Mutating a nanobody against an actinomycete acetone carboxylase

The surface covered by the starting nanobody took in the target's N-terminus, a strand with a basic stretch leading into it, and a short helix running into the C-terminal tail. The target was acetone carboxylase from Actinomycetes, possibly a single domain of it. All structures and outcomes here came from a model's predictions about the interface, and none was measured in a lab.

Target sequence: MTELICSAKGCRSAADWALRWNNPRLHTPDRRKTWLACDSHRQHLEHFLGARSFLRETIPVADLTADD

Starting nanobody: QVQLVESGGGLVQAGGSLRLSCAASGFTISKGLMRWYRQAPGKEREWVAAILSRRGKTYYADSVKGRFTISRDNAKNTVYLQMNSLKPEDTAVYYCNVVLLDYEGYLYFYWGQGTQVTVSA

Structure prediction before any mutation:
């Protein structure tokens, strides 16, 4: 298992945000993946996933559930 | 194998205090979002408190703010719930929960078996 830190390359800041995403053309379309973001990288990571239409929701990390 | 074992439940009079423990094995708690839930008879399980691993940031349900404190001891791989000013409505089975993230970005959720807390008037 990995640490709950920001997913931006080289960032080791604690994450406050969970970016829930998928690529429907890849295998496992019934599960979402989660990237984590600190405040500094939230917008960057959202734009990256959003530009590809992969982003489904952004929620506080504390609100993570099993449901996807 | 991930395991969570709760302890410290019991019978206490209203206004009293209890401290619950959640001993974790198979992972390091600093890598998880550690949470407490509770379920009273005939009710749905409800969230109580959470601690976000790395910074130790804490979150509470409104019904317990100011009365309950979540904390952790990384050396003992254990999470605690200090419950003060207990009320009969706090009577429930209390469950420890963890959210873990794998290197591929998938979430995993694990539950303990629960510990009974009973608050008498």
């Amino acid at each position: 298992m990995t640490e709950l830190i920001c997913s931006a390359k080289g960032c080791r800041s604690a994450a406050d945000w969970a970016l829930r995403w998928n690529n429907p053309r890849l295998h496992t379309p019934d599960r979402r993946k989660t990237w984590l973001a600190c405040d500094s990288h939230r917008q960057h990571l959202e734009h990256f996933l959003g530009a590809r239409s992969f982003l489904r929701e952004t929620i506080p990390v504390a609100d993570l559930t099993a449901d996807d | 194998q991930v395991q969570l074992v709760e302890s410290g439940g019991g019978l206490v009079q209203a206004g009293g205090s209890l401290r619950l423990s959640c001993a974790a094995s198979g992972f390091t708690i600093s890598k998880g979002l550690m949470r407490w839930y509770r379920q009273a008879p005939g009710k749905e399980r409800e969230w109580v408190a959470a601690i976000l691993s790395r910074r130790g940031k804490t979150y509470y349900a409104d019904s317990v703010k100011g009365r309950f404190t979540i904390s952790r001891d990384n050396a003992k791989n254990t999470v605690y719930l200090q419950m003060n000013s207990l009320k009969p409505e706090d009577t429930a089975v209390y469950y420890c929960n963890v959210v873990l993230l794998d290197y591929e970005g998938y979430l995993y959720f694990y539950w303990g078996q629960g510990t009974q807390v009973t608050v008498s008037a």

Residues are numbered sequentially along each chain, without an antibody numbering scheme. A script chose the mutations, all in the binder, and each round was built on and compared with the best design so far.

1. Lys31Ile + Ser53Gly + Gly56Ala left predicted affinity essentially unchanged. In CDR1, Ile31 rested against target Met1, where the lysine had only grazed the N-terminus. In CDR2, Gly53 gave up a faint touch on target Leu4, and position 56 stayed out of contact. Little was gained or lost, and the starting design stayed.

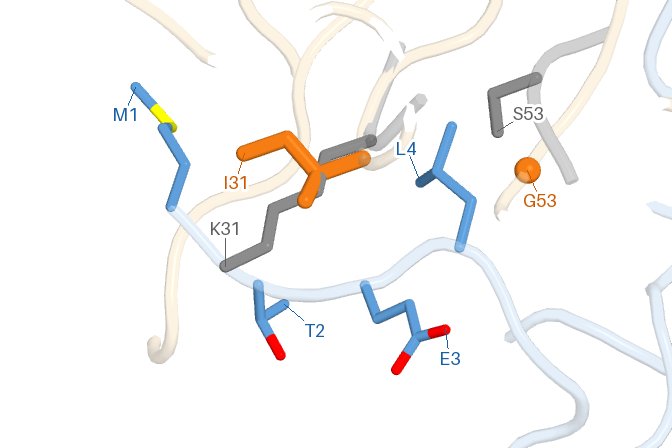
Lys31Ile and Ser53Gly near target Met1 to Leu4, with old side chains gray, new ones orange and target residues blue. Here and below, any dashes link polar atoms that lie close in one sampled model; the discussion ignores those that don't recur across predictions.

2. Leu52Val + Tyr106Phe was predicted to be harmful and was dropped. The shorter valine in CDR2 hardly reached target Leu4, which the leucine had lain against. In CDR3, Phe106 kept target Arg31 but lost Lys33. Either loss of packing could have been responsible.

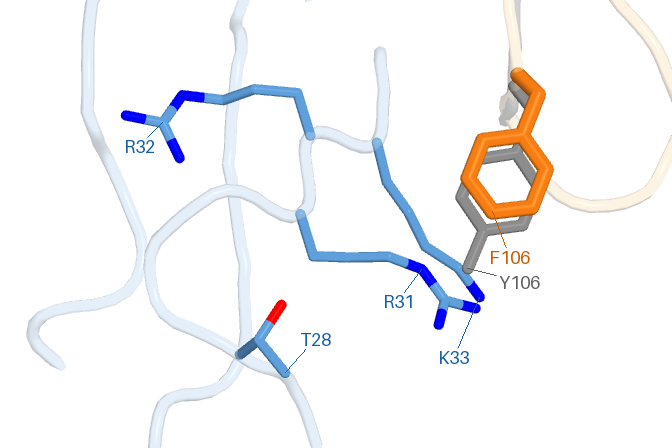
Tyr106Phe beside target Arg31, Arg32 and Lys33.

3. With Leu52Phe + Leu100Arg + Phe109Lys, predicted affinity fell sharply. Phe52 reached target Ala15 and Val61 as well as Leu4, and Arg100 still met target Met1. In CDR3, however, Lys109 held only Ala66 of the target's Leu64 to Ala66 stretch, which the phenylalanine had covered. Trading that broad ring for a flexible, charged chain was a plausible cost. The set was discarded.

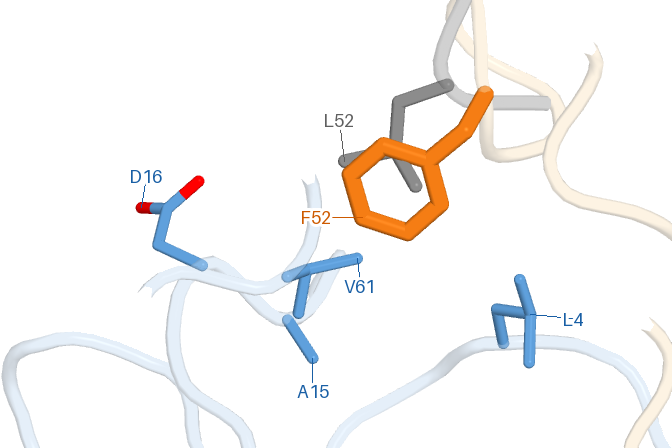
Leu52Phe among target Leu4, Ala15, Asp16 and Val61.

4. Lys31Phe + Leu101Ile came out ahead in the prediction and became the best design so far. Phe31 lay across target Met1, Thr2 and Glu3, turning a marginal contact into real packing. Ile101 in CDR3 kept the backbone hydrogen bond to target Thr2 and the contacts with Leu4 and Leu36, while its packing shifted from Thr2 to Thr34. The ring's extra surface may have helped, as may isoleucine's preference for an extended backbone.

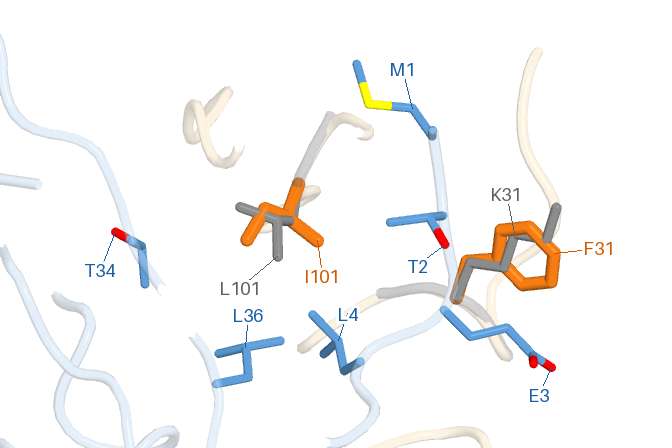
Leu101Ile and Lys31Phe with target Met1 to Leu4, Thr34 and Leu36.

5. Gly105His + Tyr106Glu was predicted to be harmless but no improvement, and was not kept. His105 in CDR3 preserved the backbone bond to target Thr34 and added packing along Lys33 to Trp35. Glu106 formed salt bridges with target Arg31 and Lys33, replacing the tyrosine's packing on both and its hydrogen bond to Arg31. Gains and losses may have cancelled, since exposed salt bridges often add little.

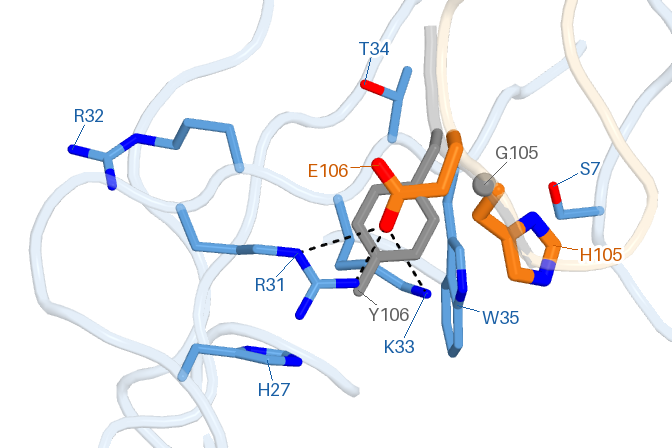
Gly105His and Tyr106Glu along target Arg31 to Trp35.

6. Leu100Phe + Leu107Ile + Phe109Leu gave what was expected to be a much weaker binder, and was rejected. Phe100 stayed on target Met1, and Ile107 in CDR3 added packing and backbone bonds at target Asp67. Leu109 moved from target Thr65 to Ala66, while binder Phe31 lost target Met1 and Thr2. The new tail contacts apparently did not make up for changes elsewhere.

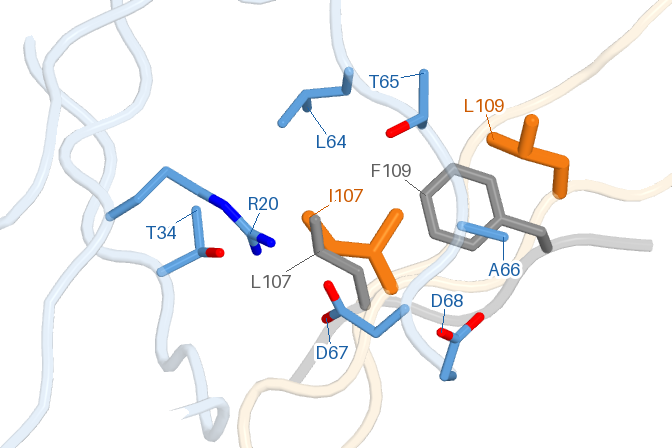
Leu107Ile and Phe109Leu near target Thr34 and Leu64 to Asp68.

7. Predicted affinity was lower after Tyr59Gln + Phe109Tyr, so neither was kept. Tyr109 hydrogen-bonded to the backbone of target Thr65 and extended its packing to Ala66 and Asp68. In CDR2, though, Gln59 only brushed target Ala62, which the tyrosine ring had covered, and binder Phe31 slipped off target Met1. These losses may have outweighed the gain at the tail.

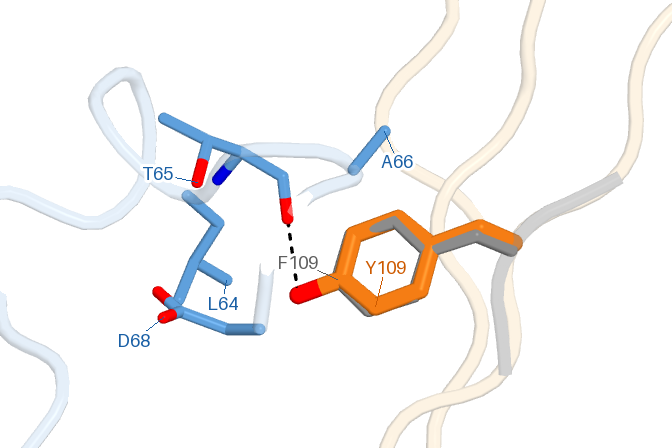
Phe109Tyr beside target Leu64, Thr65, Ala66 and Asp68.

8. Phe31Lys + Tyr108Ile came out behind in the prediction and was set aside. The restored lysine again only skimmed the target's N-terminus, whereas Ile108 in CDR3 met target Met1 as the tyrosine had. Together with round 4, this suggested that the ring at 31 was useful, though it was never changed alone.

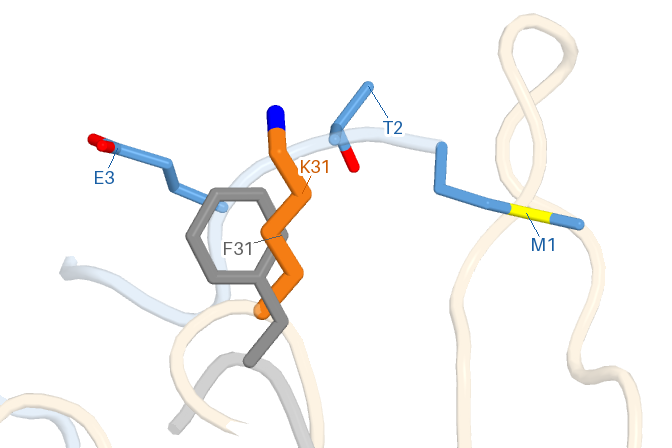
Phe31Lys next to target Met1, Thr2 and Glu3.

9. Predicted affinity rose with Thr58Ile + Val99Thr + Gly105His, and all were carried forward. In CDR3, Thr99 exchanged the valine's packing against target Leu64 for a hydrogen bond to the Thr65 backbone; threonine has a similar shape but offers a hydroxyl. His105 gained a further bond to the backbone of target Thr34 and leaned on Trp35. Position 58 in CDR2 remained out of contact. Binder Arg35, Asn97 and Phe109 also picked up target Ala66 or Asp67, so a better-held tail may have contributed.

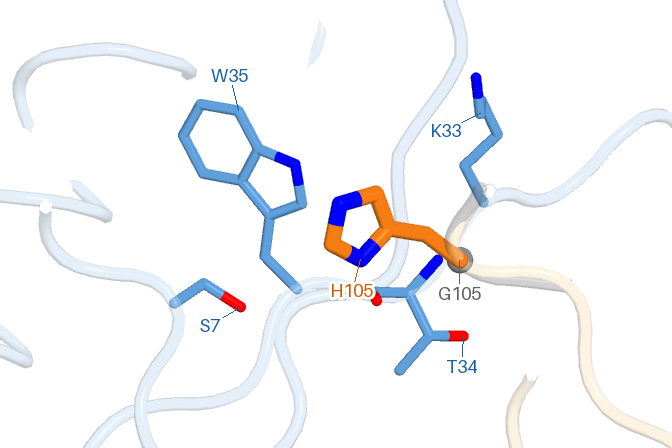
Gly105His beside target Lys33, Thr34 and Trp35.

10. Tyr106Arg + Phe109Arg was predicted to be very harmful and was dropped. Arg106 put a positive charge near target Arg31 where the tyrosine had packed, which probably caused repulsion. Arg109 kept only Ala66 of the target's Thr65 to Asp68 stretch and formed no salt bridge with its aspartates. Binder Arg35 and Tyr37 lost tail contacts too.

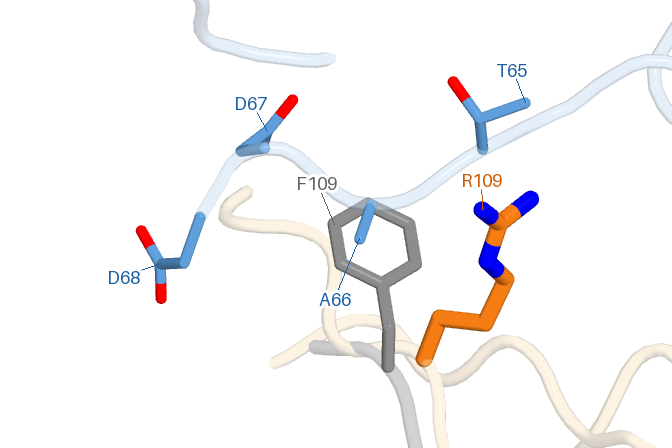
Phe109Arg against target Thr65 to Asp68.

11. Ser53Gly + Tyr108His was expected to make a stronger binder and became the best design so far. Gly53 shed faint contacts with target Leu4 and Ala14, and His108 sat against target Met1 like the tyrosine before it. The contacts did not explain the gain.

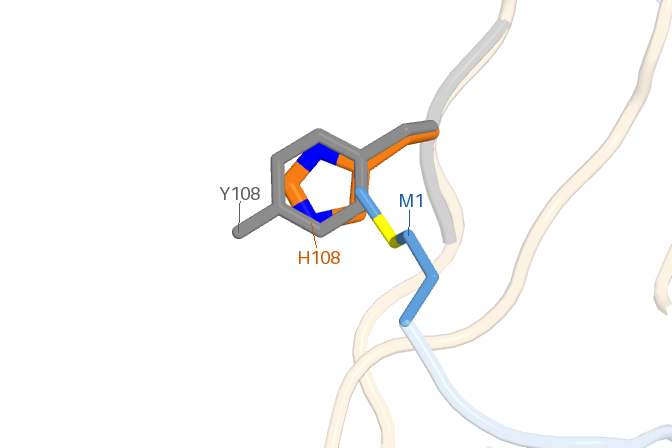
Tyr108His beside target Met1.

12. Phe31Ile + Thr99Val + Glu104Asp fell far behind in the prediction and was discarded. Ile31 swapped target Thr2 for Met1, and Asp104 in CDR3 made a backbone hydrogen bond with target Lys33. Val99, lacking a hydroxyl, lost the bond to target Thr65, and binder Arg35 let go of target Thr65 and Ala66. This was consistent with Thr99 helping to secure the tail.

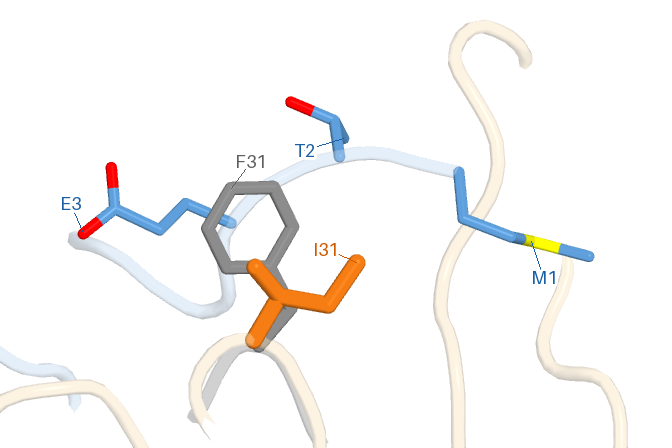
Phe31Ile next to target Met1, Thr2 and Glu3.

13. Predicted affinity was much lower with Leu33Phe + Asn97Thr, which was rejected. In CDR1, the larger Phe33 left target Ala62 for Leu4, Val61 and Leu64. At the base of CDR3, Thr97 lost the asparagine's packing and hydrogen bond to target Ala66, and binder Arg35 again lost target Thr65 and Ala66. The bulky ring, the missing amide or both may have unsettled the tail.

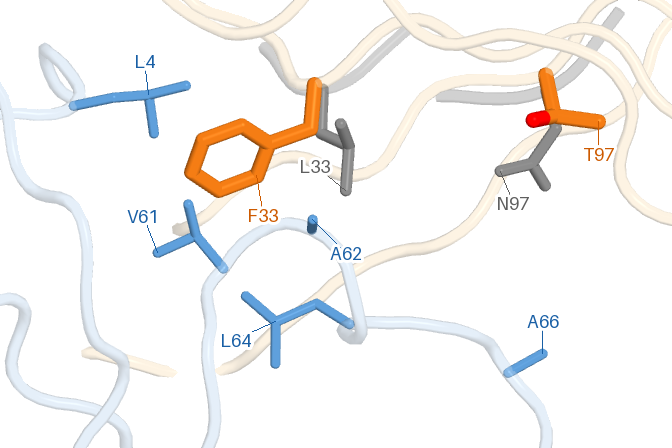
Leu33Phe and Asn97Thr with target Leu4, Val61, Ala62, Leu64 and Ala66.

14. Leu107Ser + Phe109Ala made predicted affinity fall steeply and was not kept. Ser107 hydrogen-bonded to target Arg20, Thr65 and Asp67 but gave up the leucine's packing against Thr34 and Leu64. Ala109 scarcely reached target Ala66, leaving the tail without the ring's cover. The new polar bonds seemed a poor substitute for the lost hydrophobic surface.

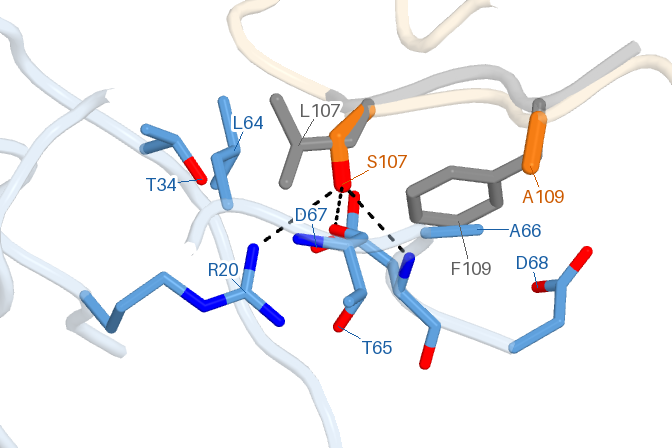
Leu107Ser and Phe109Ala near target Arg20, Thr34 and Leu64 to Asp68.

15. Leu33Tyr + Arg55Glu + Tyr59Ile was expected to be a far weaker binder and was dropped. Tyr33 shifted from target Ala62 to Leu4, Val61 and Leu64, as the phenylalanine had, and Ile59 largely lost Ala62 as well. Glu55 in CDR2 kept the contact with target Ala14. Binder Arg35 lost the same tail contacts as in round 13, this time with Asn97 intact, which suggested that a ring at 33 disturbed the tail.

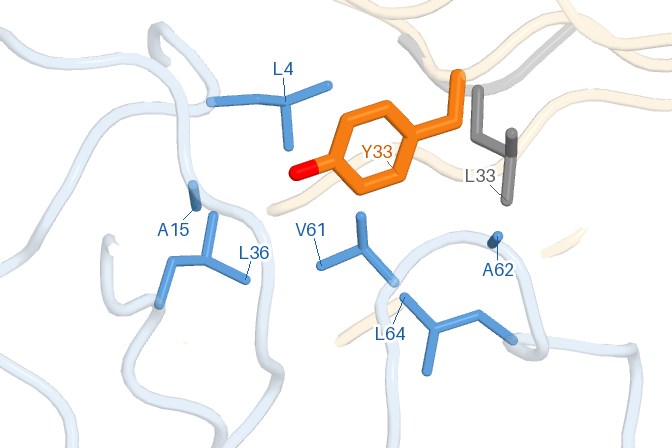
Leu33Tyr among target Leu4, Val61, Ala62 and Leu64.

16. Predicted affinity was higher with Arg55Glu + Lys57Arg + Tyr110Gly, and the set was carried forward. In CDR2, Arg57 formed a salt bridge with target Asp16 and a hydrogen bond to the Ala15 backbone, where the lysine had made no lasting contact. Glu55 loosened from target Ala14, and Gly110 in CDR3 gave up a slight touch on target Met1. Arginine's reach and forked, hydrogen-bonding tip offered the likeliest explanation.

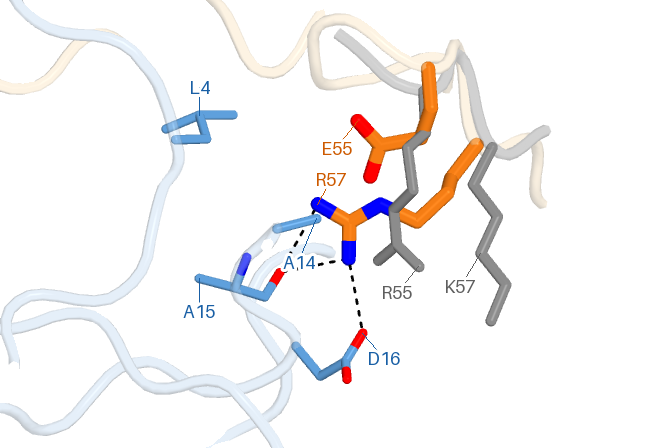
Lys57Arg and Arg55Glu near target Ala14, Ala15 and Asp16.

17. Asn97Arg + Thr99Arg came out far behind in the prediction and was rejected. Arg97 lost target Ala66, and Arg99 lay against target Leu64 and Thr65 without the threonine's hydrogen bond. Binder Arg35 and Tyr37 lost tail contacts as well. The long side chains probably crowded a site suited to small polar ones.

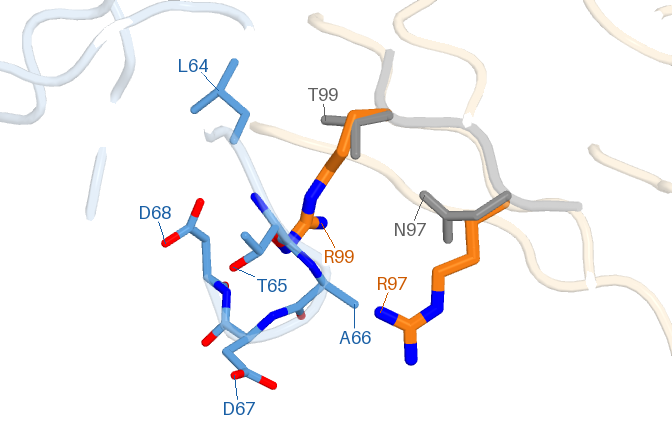
Thr99Arg and Asn97Arg beside target Leu64 to Asp68.

The best design overall came from round 16 and combined the mutations of rounds 4, 9, 11 and 16. Its interface was modelled with confidence, and its predicted affinity was far higher than that of the starting design.

Final nanobody: QVQLVESGGGLVQAGGSLRLSCAASGFTISFGLMRWYRQAPGKEREWVAAILGREGRIYYADSVKGRFTISRDNAKNTVYLQMNSLKPEDTAVYYCNVTLIDYEHYLHFGWGQGTQVTVSA

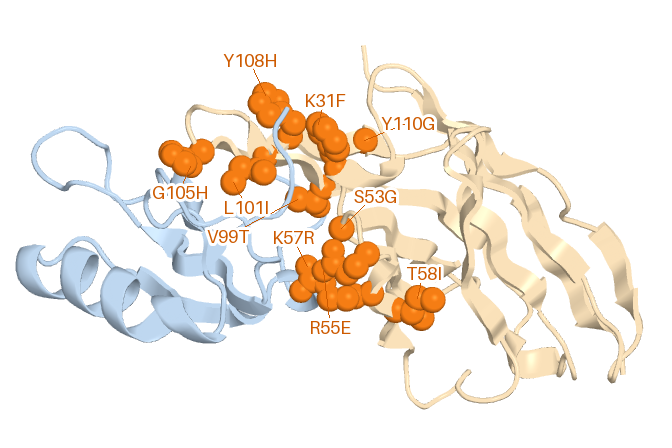
The final complex, with the target pale blue, the binder pale orange and side chains that differ from the start shown as orange spheres.

Because mutations always came in groups, the preferences at single positions remained inferences. Above all, the predictions favored a firm hold on the target's C-terminal tail. Binder Arg35 and the small polar Asn97 and Thr99 hydrogen-bonded to its backbone, Phe109 covered it, and framework Tyr37, Arg45 and Trp111 engaged target Ala66 or Asp67. At the target's N-terminus, they favored a ring at binder position 31 and a branched hydrophobic residue at 101. Along the target's strand, they favored binder His105, Tyr106 and Leu107, and toward its Leu4 and short helix, binder Leu33, Leu52 and Tyr59. Binder Arg54 and Arg57 supplied partners for target Glu3 and Asp16.

The predictions argued against rings at binder position 33, arginines at 97 and 99, a positive charge at 106 facing target Arg31, and non-aromatic residues at 109. New contacts generally did not pay when they came at the cost of the existing grip on the tail.